# Editing a nanobody against ribosomal protein uL24

The nanobody covered a surface of strands and adjoining loops on large ribosomal subunit protein uL24 from Leptospiraceae, where methionine, phenylalanine and valine side chains lay among polar and charged ones. All structures and binding effects described here were computed rather than measured.

Target sequence: MAQMEYSKYRRTRLKVGDEVIVVAGKEKGKRGQIMFIDKNKDRVVVQGINRQKRFQRPTQENPQGGVMEVEGTIHISNVMFYDAKSKSGMRVGYRVNPDGSKIRVGRKAGEEKELKEKAEK

Starting nanobody: QVQLVESGGGLVRPGGSLRLSCAASGSDTIFNNMGWYRQAPGKQRELVARISSGGGAEYADSVKGRFTISRDNAKNAVYLQMNSLKPEDTAVYYCNAVDYSRGGLQYWGQGTQVTVSS

Backbone model:
């Protein structure tokens, strides 16, 4: 049964490049960097998580095609931002500065810390 | 039409180094993941290293500490620095790129031969 209100209600503050930890399901406890976010379906792709074998049809550029592993999507509700210092998940939110600007923050158990954007390595 | 072109393969003695390069053309997309697989004669293709657009790298256990993957998003290119090469590293190395905005569609290069031999 489709639930339009719940889809509209679900908004992610996670970004591509964030390290996350899986908090539910058979992949619980695994960590990885977000590679892609599908905001329309509230799903993400996390490196190393939910690897699936997929068949791709042969092409002139890749005449073998074949079965190769690629990460499938997982629902955004199954992951949390991972804080390496505390080795745990954090909820992501925004703090509004006195000048009206917003910065991204992680929150856990009443604590709050500023989240720095991860540099490409 | 996306095309991946590998370079940098060759013949090298054990203990030597090679640097593989792969450039993608035909797309403005920064691929969500790029990397290298290898296939030795009679064996299945196996992951060597992958790197996400955000810089997160993953390595096969057999190459950790010897190989380093990197990428240049502006050039849509991925590189594999291979140090301390061993005969068991002999294989055809294939570049791979994944576009999750297209359902996880994968692209592959034609392969470049790496031979480690006395």
């Amino acid at each position: 049964m489709a639930q339009m209100e719940y889809s509209k209600y679900r908004r992610t503050r996670l970004k591509v490049g964030d390290e996350v930890i899986v908090v539910a399901g058979k992949e619980k406890g695994k960590r990885g960097q977000i590679m892609f976010i599908d905001k329309n379906k509230d799903r993400v792709v996390v490196q190393g998580i939910n690897r699936q074998k997929r068949f791709q049809r042969p092409t002139q550029e890749n005449p073998q095609g074949g079965v190769m592993e690629v990460e499938g999507t997982i629902h955004i509700s199954n992951v949390m931002f991972y804080d390496a210092k505390s080795k745990s998940g954090m909820r992501v939110g925004y703090r509004v500065n006195p000048d009206g600007s917003k910065i991204r923050v992680g929150r856990k158990a009443g604590e709050e810390k500023e989240l720095k954007e991860k540099a490409e390595k | 039409q996306v095309q991946l072109v590998e370079s940098g393969g060759g013949l090298v003695r054990p203990g030597g180094s090679l640097r593989l390069s792969c450039a993608a053309s035909g797309s403005d997309t920064i691929f969500n993941n790029m990397g290298w697989y290898r296939q030795a004669p009679g064996k299945q293709r196996e992951l060597v290293a992958r790197i996400s657009s955000g810089g997160g790298a993953e390595y096969a256990d057999s190459v950790k500490g010897r190989f380093t993957i990197s990428r240049d998003n502006a050039k849509n290119a991925v590189y594999l620095q291979m140090n301390s090469l061993k005969p068991e590293d002999t294989a055809v190395y294939y570049c791979n790129a994944v576009d999750y905005s297209r359902g996880g569609l994968q692209y592959w290069g034609q392969g470049t031969q790496v031979t480690v031999s006395s």

Numbering runs sequentially along each chain and follows no antibody scheme. A script chose the edits, all in the binder, and applied each candidate's changes to the best design so far, called the baseline.

## Candidate 1: G55N+Y100W

G55 in CDR2 grazed target Q33. Y100 in CDR3 lay against target M35, F36, V45, V70 and E71, hydrogen-bonding to the backbone and side chain of E71. This candidate was predicted to bind more weakly than the baseline and was dropped. It could not be placed reliably, so its contacts cannot tell us which edit was responsible.

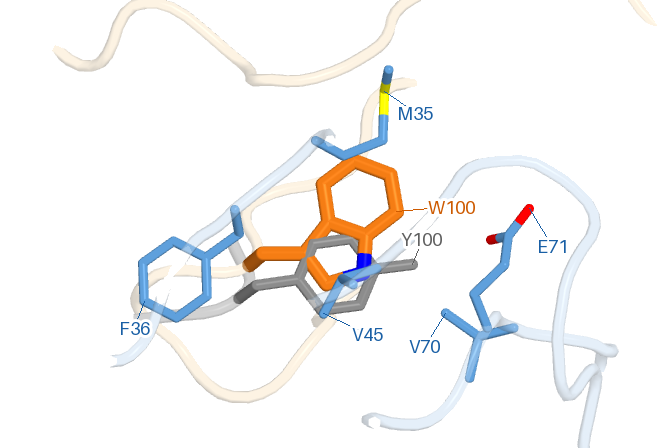
Y100W, with the old side chain gray, the new one orange, and target M35, F36, V45, V70 and E71 blue. Only one of the repeated predictions is pictured each time, with dashes for its possible hydrogen bonds; the description keeps to bonds found in a majority of the models.

## Candidate 2: G54A

G54 in CDR2 only brushed target Q33. The binder bearing G54A was predicted to engage the target more tightly and became the baseline. Alanine made just a glancing contact with target G17, which explains little; it may have restricted the loop's flexibility.

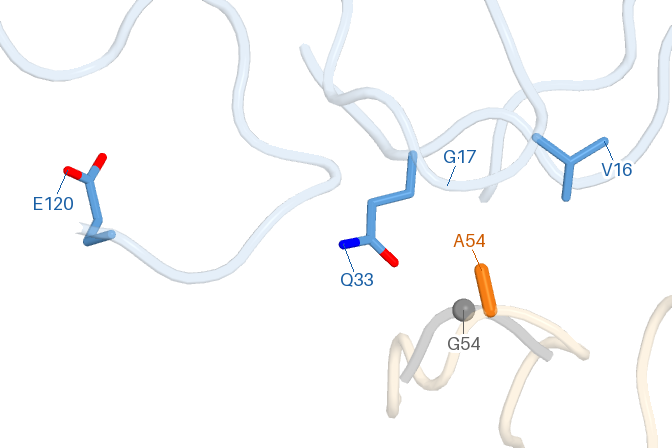
G54A beside target V16, G17 and Q33.

## Candidate 3: E58K

E58 in CDR2 formed a salt bridge with target R51 but sat near the like-charged target E71. Calculations indicated that E58K was roughly neutral toward complex formation, and the baseline stood. Lysine rested against target Q47 instead. Losing an attraction and a repulsion together may have evened out.

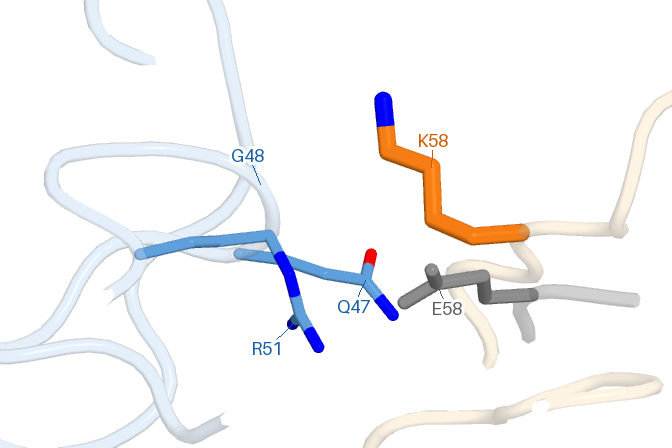
E58K with target Q47, G48 and R51.

## Candidate 4: Y100K

This edit replaced the CDR3 tyrosine that lay on target M35, F36 and V45 and hydrogen-bonded to target E71. Predicted binding was far weaker than the baseline's, and tyrosine stayed. No dependable bound arrangement emerged. A flexible, charged chain is probably a poor substitute for a ring on this hydrophobic patch.

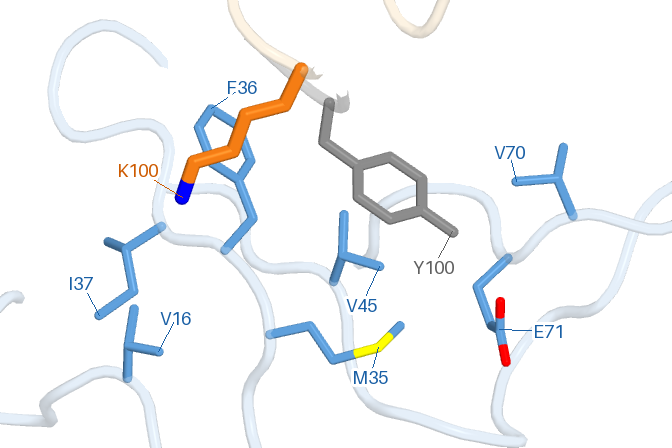
Y100K laid onto the earlier design's pose, with target M35, F36, V45 and E71.

## Candidate 5: S52N+S53I

In the baseline's CDR2, S52 leaned on target M35 and S53 skimmed target V16. The doubly edited binder was predicted to hold the target more tightly, and both edits were carried forward. N52 hydrogen-bonded to target Q33 and Q47 and lay against M35 and Q47, while I53 scarcely reached target V16 and M35. The longer amide plausibly suited the glutamines, although neither edit was tested alone.

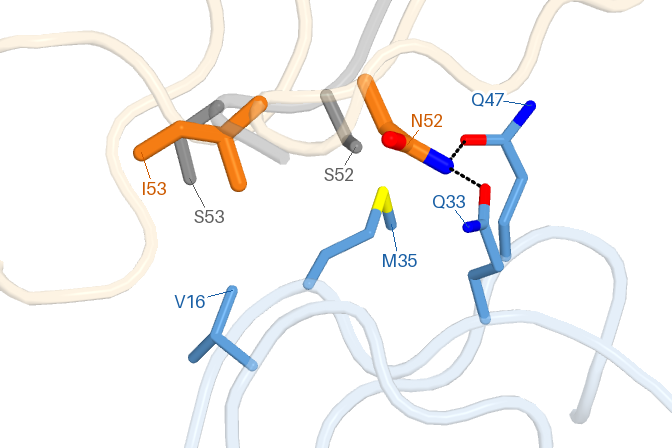
S52N+S53I among target V16, Q33, M35 and Q47.

## Candidate 6: Q106Y

Q106 in CDR3 rested against target Q56. Calculations indicated that Q106Y favored complex formation, making this the new baseline. Tyrosine lay against target Q56 and M68 and hydrogen-bonded to the backbone of target R54 and G66, while its own backbone bonded to target Q56 and N62.

Binder Q1, N96 and L105 gained contacts with target E61, M68 and Q56, respectively, and binder W108 left target N62. The broad ring probably seated CDR3 better along this target loop.

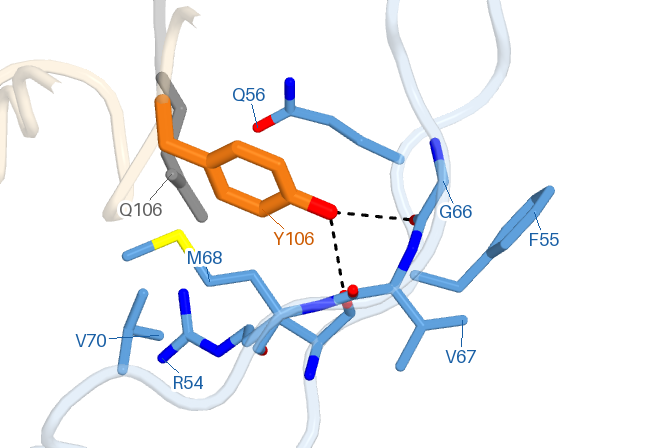
Q106Y with target R54, Q56, G66 and M68.

## Candidate 7: R50G+A54P

In CDR2, R50 formed a salt bridge with target E71 near the like-charged target R51, and A54 grazed target G17 and Q33. This candidate was predicted to bind far more weakly than the baseline and was discarded. Glycine lost the salt bridge, while proline pressed against target V16, G17 and Q33. Either edit could have disturbed the backbone, glycine by loosening it or proline by constraining it.

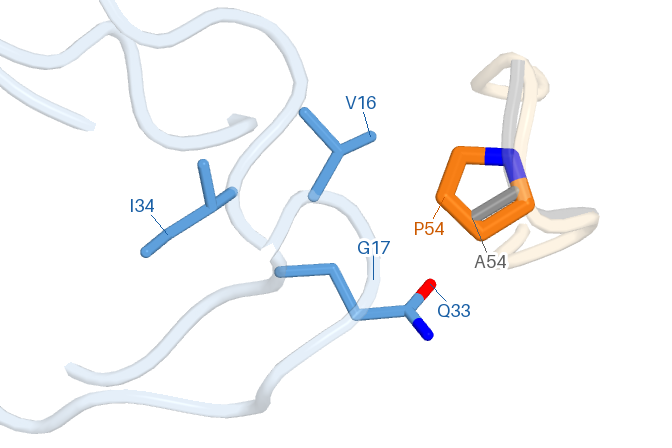
A54P beside target V16, G17 and Q33.

## Candidate 8: G104Q

G104 in CDR3 lightly contacted target R54 and Q56. The binder bearing G104Q was predicted to engage less tightly than the baseline, so glycine stayed. Glutamine hydrogen-bonded to target R54, but binder G103 lost its backbone bond to that residue, and binder S101 and L105 came away from target F36 and Q56. The loop's shape may depend on glycine here.

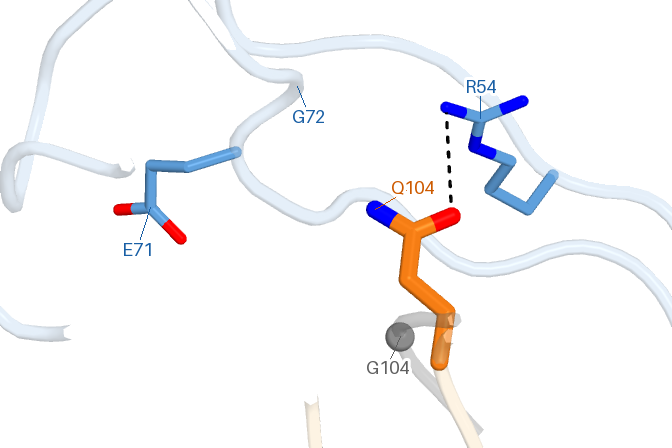
G104Q with target R54, E71 and G72.

## Candidate 9: R50N

R50, the CDR2 arginine near target E71 and R51, was now changed alone. Calculations showed little effect on complex formation, and the baseline was retained. Asparagine lost the salt bridge and hardly reached target R51, while binder G56 and E58 picked up contacts with target Q47. Those contacts and relief from repulsion may have covered the loss.

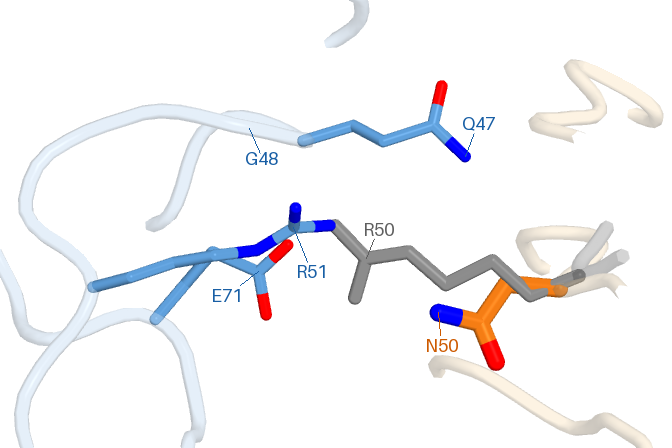
R50N with target Q47, R51 and E71.

## Candidate 10: A57N

A57 in CDR2 just reached target Q47. This candidate was predicted to bind about as strongly as the baseline and was not kept. Asparagine made the same marginal contact, suggesting a tolerant position at the rim.

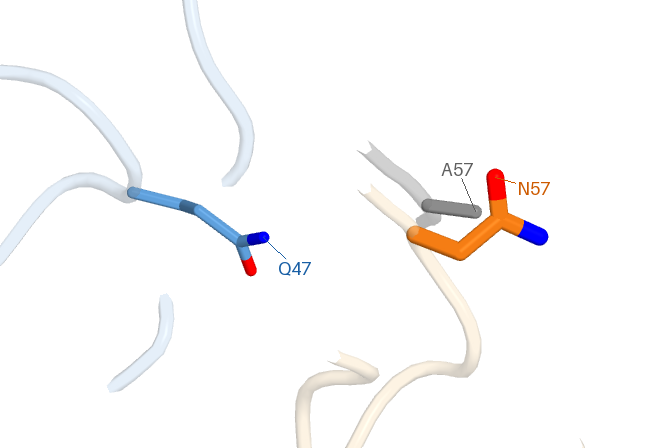
A57N beside target Q47.

## Candidate 11: I53T

I53 in CDR2 skimmed target V16 and M35. The threonine variant was expected to engage about as tightly as the baseline, which stood. T53 still brushed target V16, and elsewhere binder R102 formed a salt bridge with target E61 as binder Q1 left it. Isoleucine's bulk thus appeared dispensable.

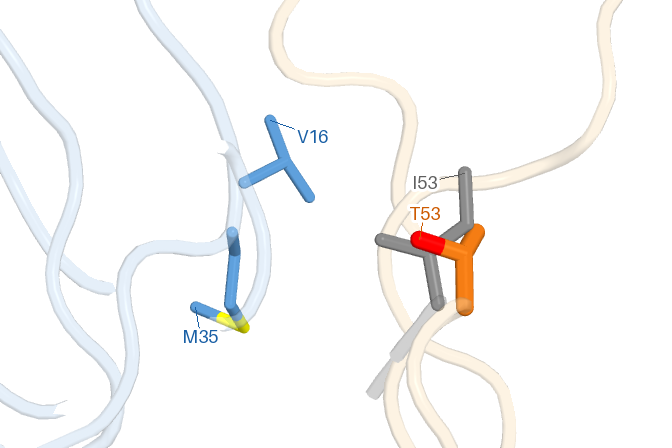
I53T with target V16 and M35.

## Candidate 12: Y106K

Y106 in CDR3 lay against target Q56 and M68 and bonded to the target backbone at R54 and G66. Calculations indicated that Y106K strongly disfavored complex formation, and it was rejected. Lysine kept a backbone bond to target Q56 but reached toward target E69 and V70, while binder Y37 and N96 lost target M68. Removing the ring probably undid the packing around that methionine.

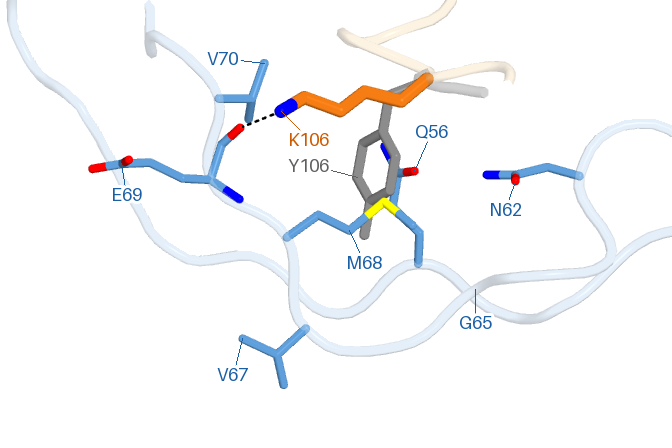
Y106K with target Q56, M68, E69 and V70.

## Candidate 13: S101Q

S101 in CDR3 sat against target F36. Predicted binding was about as strong as the baseline's, so serine remained. Glutamine kept the same contact, its extra length apparently finding no new partner.

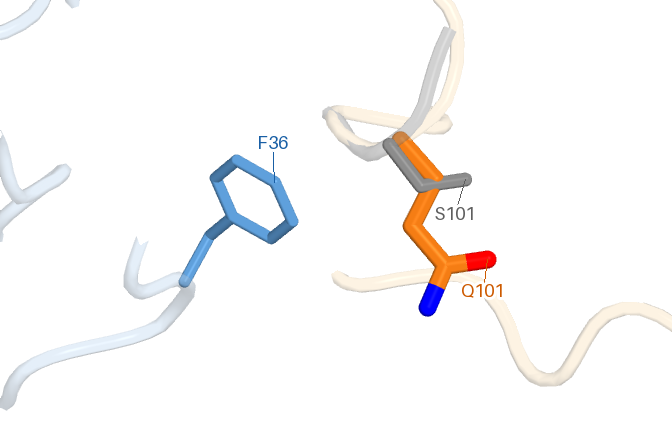
S101Q beside target F36.

## Candidate 14: Y100K

This CDR3 edit recurred on the current baseline, where Y100 still contacted target M35, F36, V45 and E71. The binder was again predicted to engage far less tightly and was dropped. It had no trustworthy placement, suggesting that the intervening gains could not replace this tyrosine.

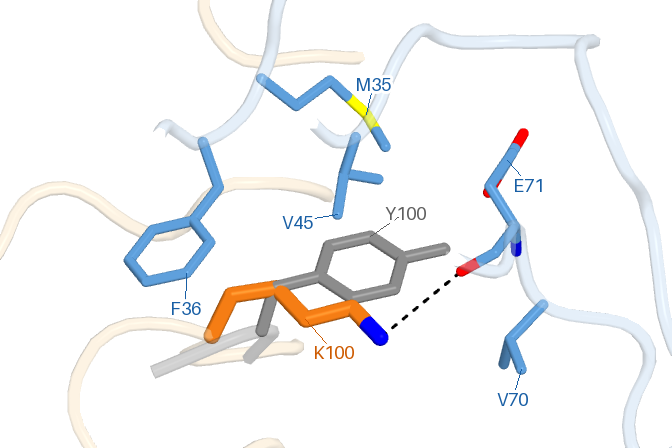
Y100K with target M35, F36, V45, V70 and E71.

## Candidate 15: A57V+Y106F

A57 in CDR2 grazed target Q47, while Y106 in CDR3 combined packing at target Q56 and M68 with bonds to the target backbone. Calculations rated the pair about neutral, leaving the baseline unchanged. Valine stayed peripheral. Phenylalanine lost the bonds to target R54 and G66 but kept its backbone bonds and lay along target R54, Q56 and G65 through M68. The ring seemed to matter more than the hydroxyl, though compensation by A57V cannot be excluded.

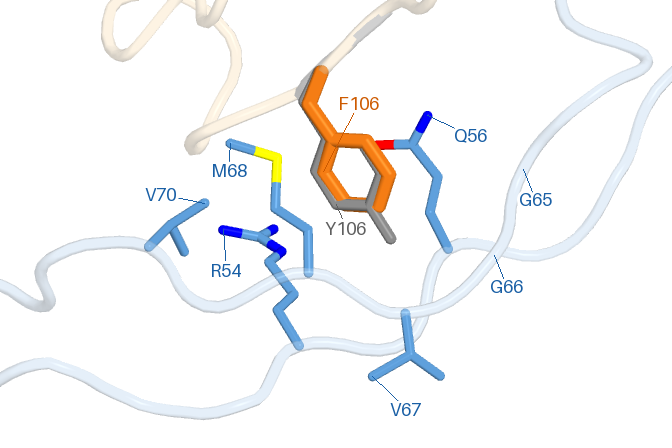
Y106F with target R54, Q56, G65, G66, V67 and M68.

## Candidate 16: R50M

This edit again removed the CDR2 charge that attracted target E71 and repelled target R51. The candidate was predicted to bind about as strongly as the baseline and was not adopted. Methionine only brushed target Q47, to which binder G56 gained a backbone bond. As with asparagine, the salt bridge appeared expendable.

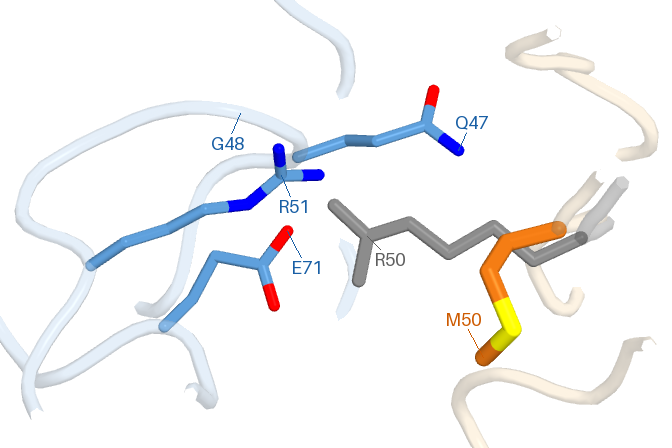
R50M with target Q47, R51 and E71.

## Candidate 17: L105F

L105 in CDR3 leaned on target Q56. The binder bearing L105F was modelled as engaging about as tightly as the baseline, so leucine stayed. Phenylalanine preserved that contact, and binder W108 gained a backbone bond to target N62. Either hydrophobic side chain seemed adequate.

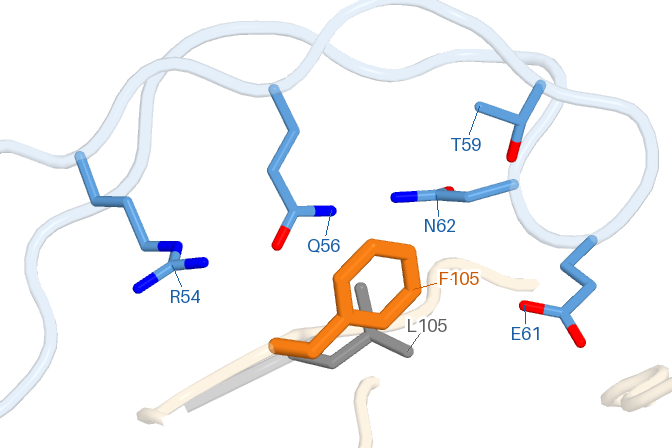
L105F with target R54, Q56 and N62.

## Candidate 18: Y106E

Glutamate replaced the CDR3 ring lying against target Q56 and M68. Calculations indicated that this strongly disfavored complex formation, and the baseline stood. E106 retained contact with target M68 but none of the hydrogen bonds, and binder L105 and W108 lost target Q56 and Q64. With both charges faring badly, loss of the ring was the likely common cause.

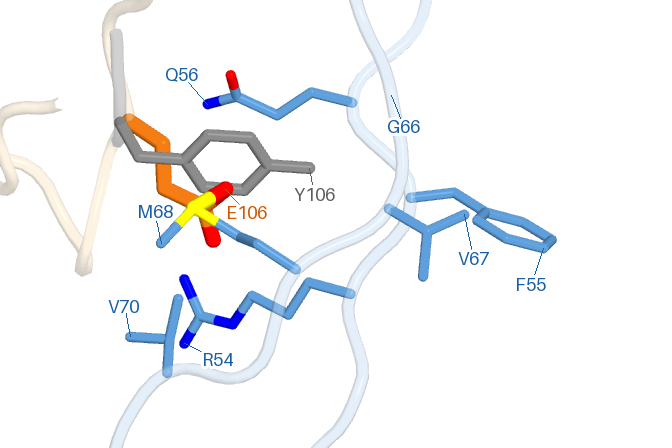
Y106E with target R54, Q56, G66 and M68.

## The final design

The best design was candidate 6, carrying S52N+S53I+G54A+Q106Y. It was predicted to bind far more strongly than the starting nanobody, with moderate confidence in the modelled interface.

Final sequence: QVQLVESGGGLVRPGGSLRLSCAASGSDTIFNNMGWYRQAPGKQRELVARINIAGGAEYADSVKGRFTISRDNAKNAVYLQMNSLKPEDTAVYYCNAVDYSRGGLYYWGQGTQVTVSS

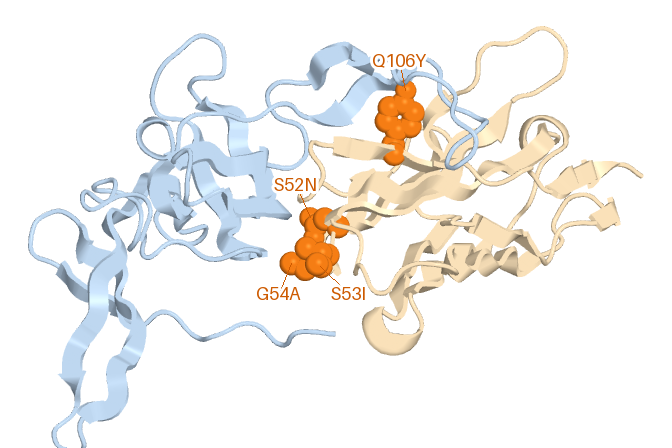
The final complex, with the target pale blue, the binder pale orange, and side chains that differ from the start as orange spheres.

## What this target wants from a binder

The predictions favor aromatic anchors at binder positions 100 and 106. Tyrosine at 100 covered target M35, F36 and V45 while hydrogen-bonding to E71; even tryptophan, tried only alongside G55N, gave weaker predicted binding. At 106, tyrosine or apparently phenylalanine suited the surface around target Q56 and M68.

In CDR2, they favor alanine over glycine at 54, and asparagine at 52, facing target Q33 and Q47, together with isoleucine or threonine at 53. Binder positions 50, 57, 58, 101 and 105 accepted the single edits tried without clear gain, and the salt bridges at 50 and 58 each seemed replaceable.

The predictions argue against lysine at 100, either charge at 106, glutamine in place of G104, and the combination R50G+A54P.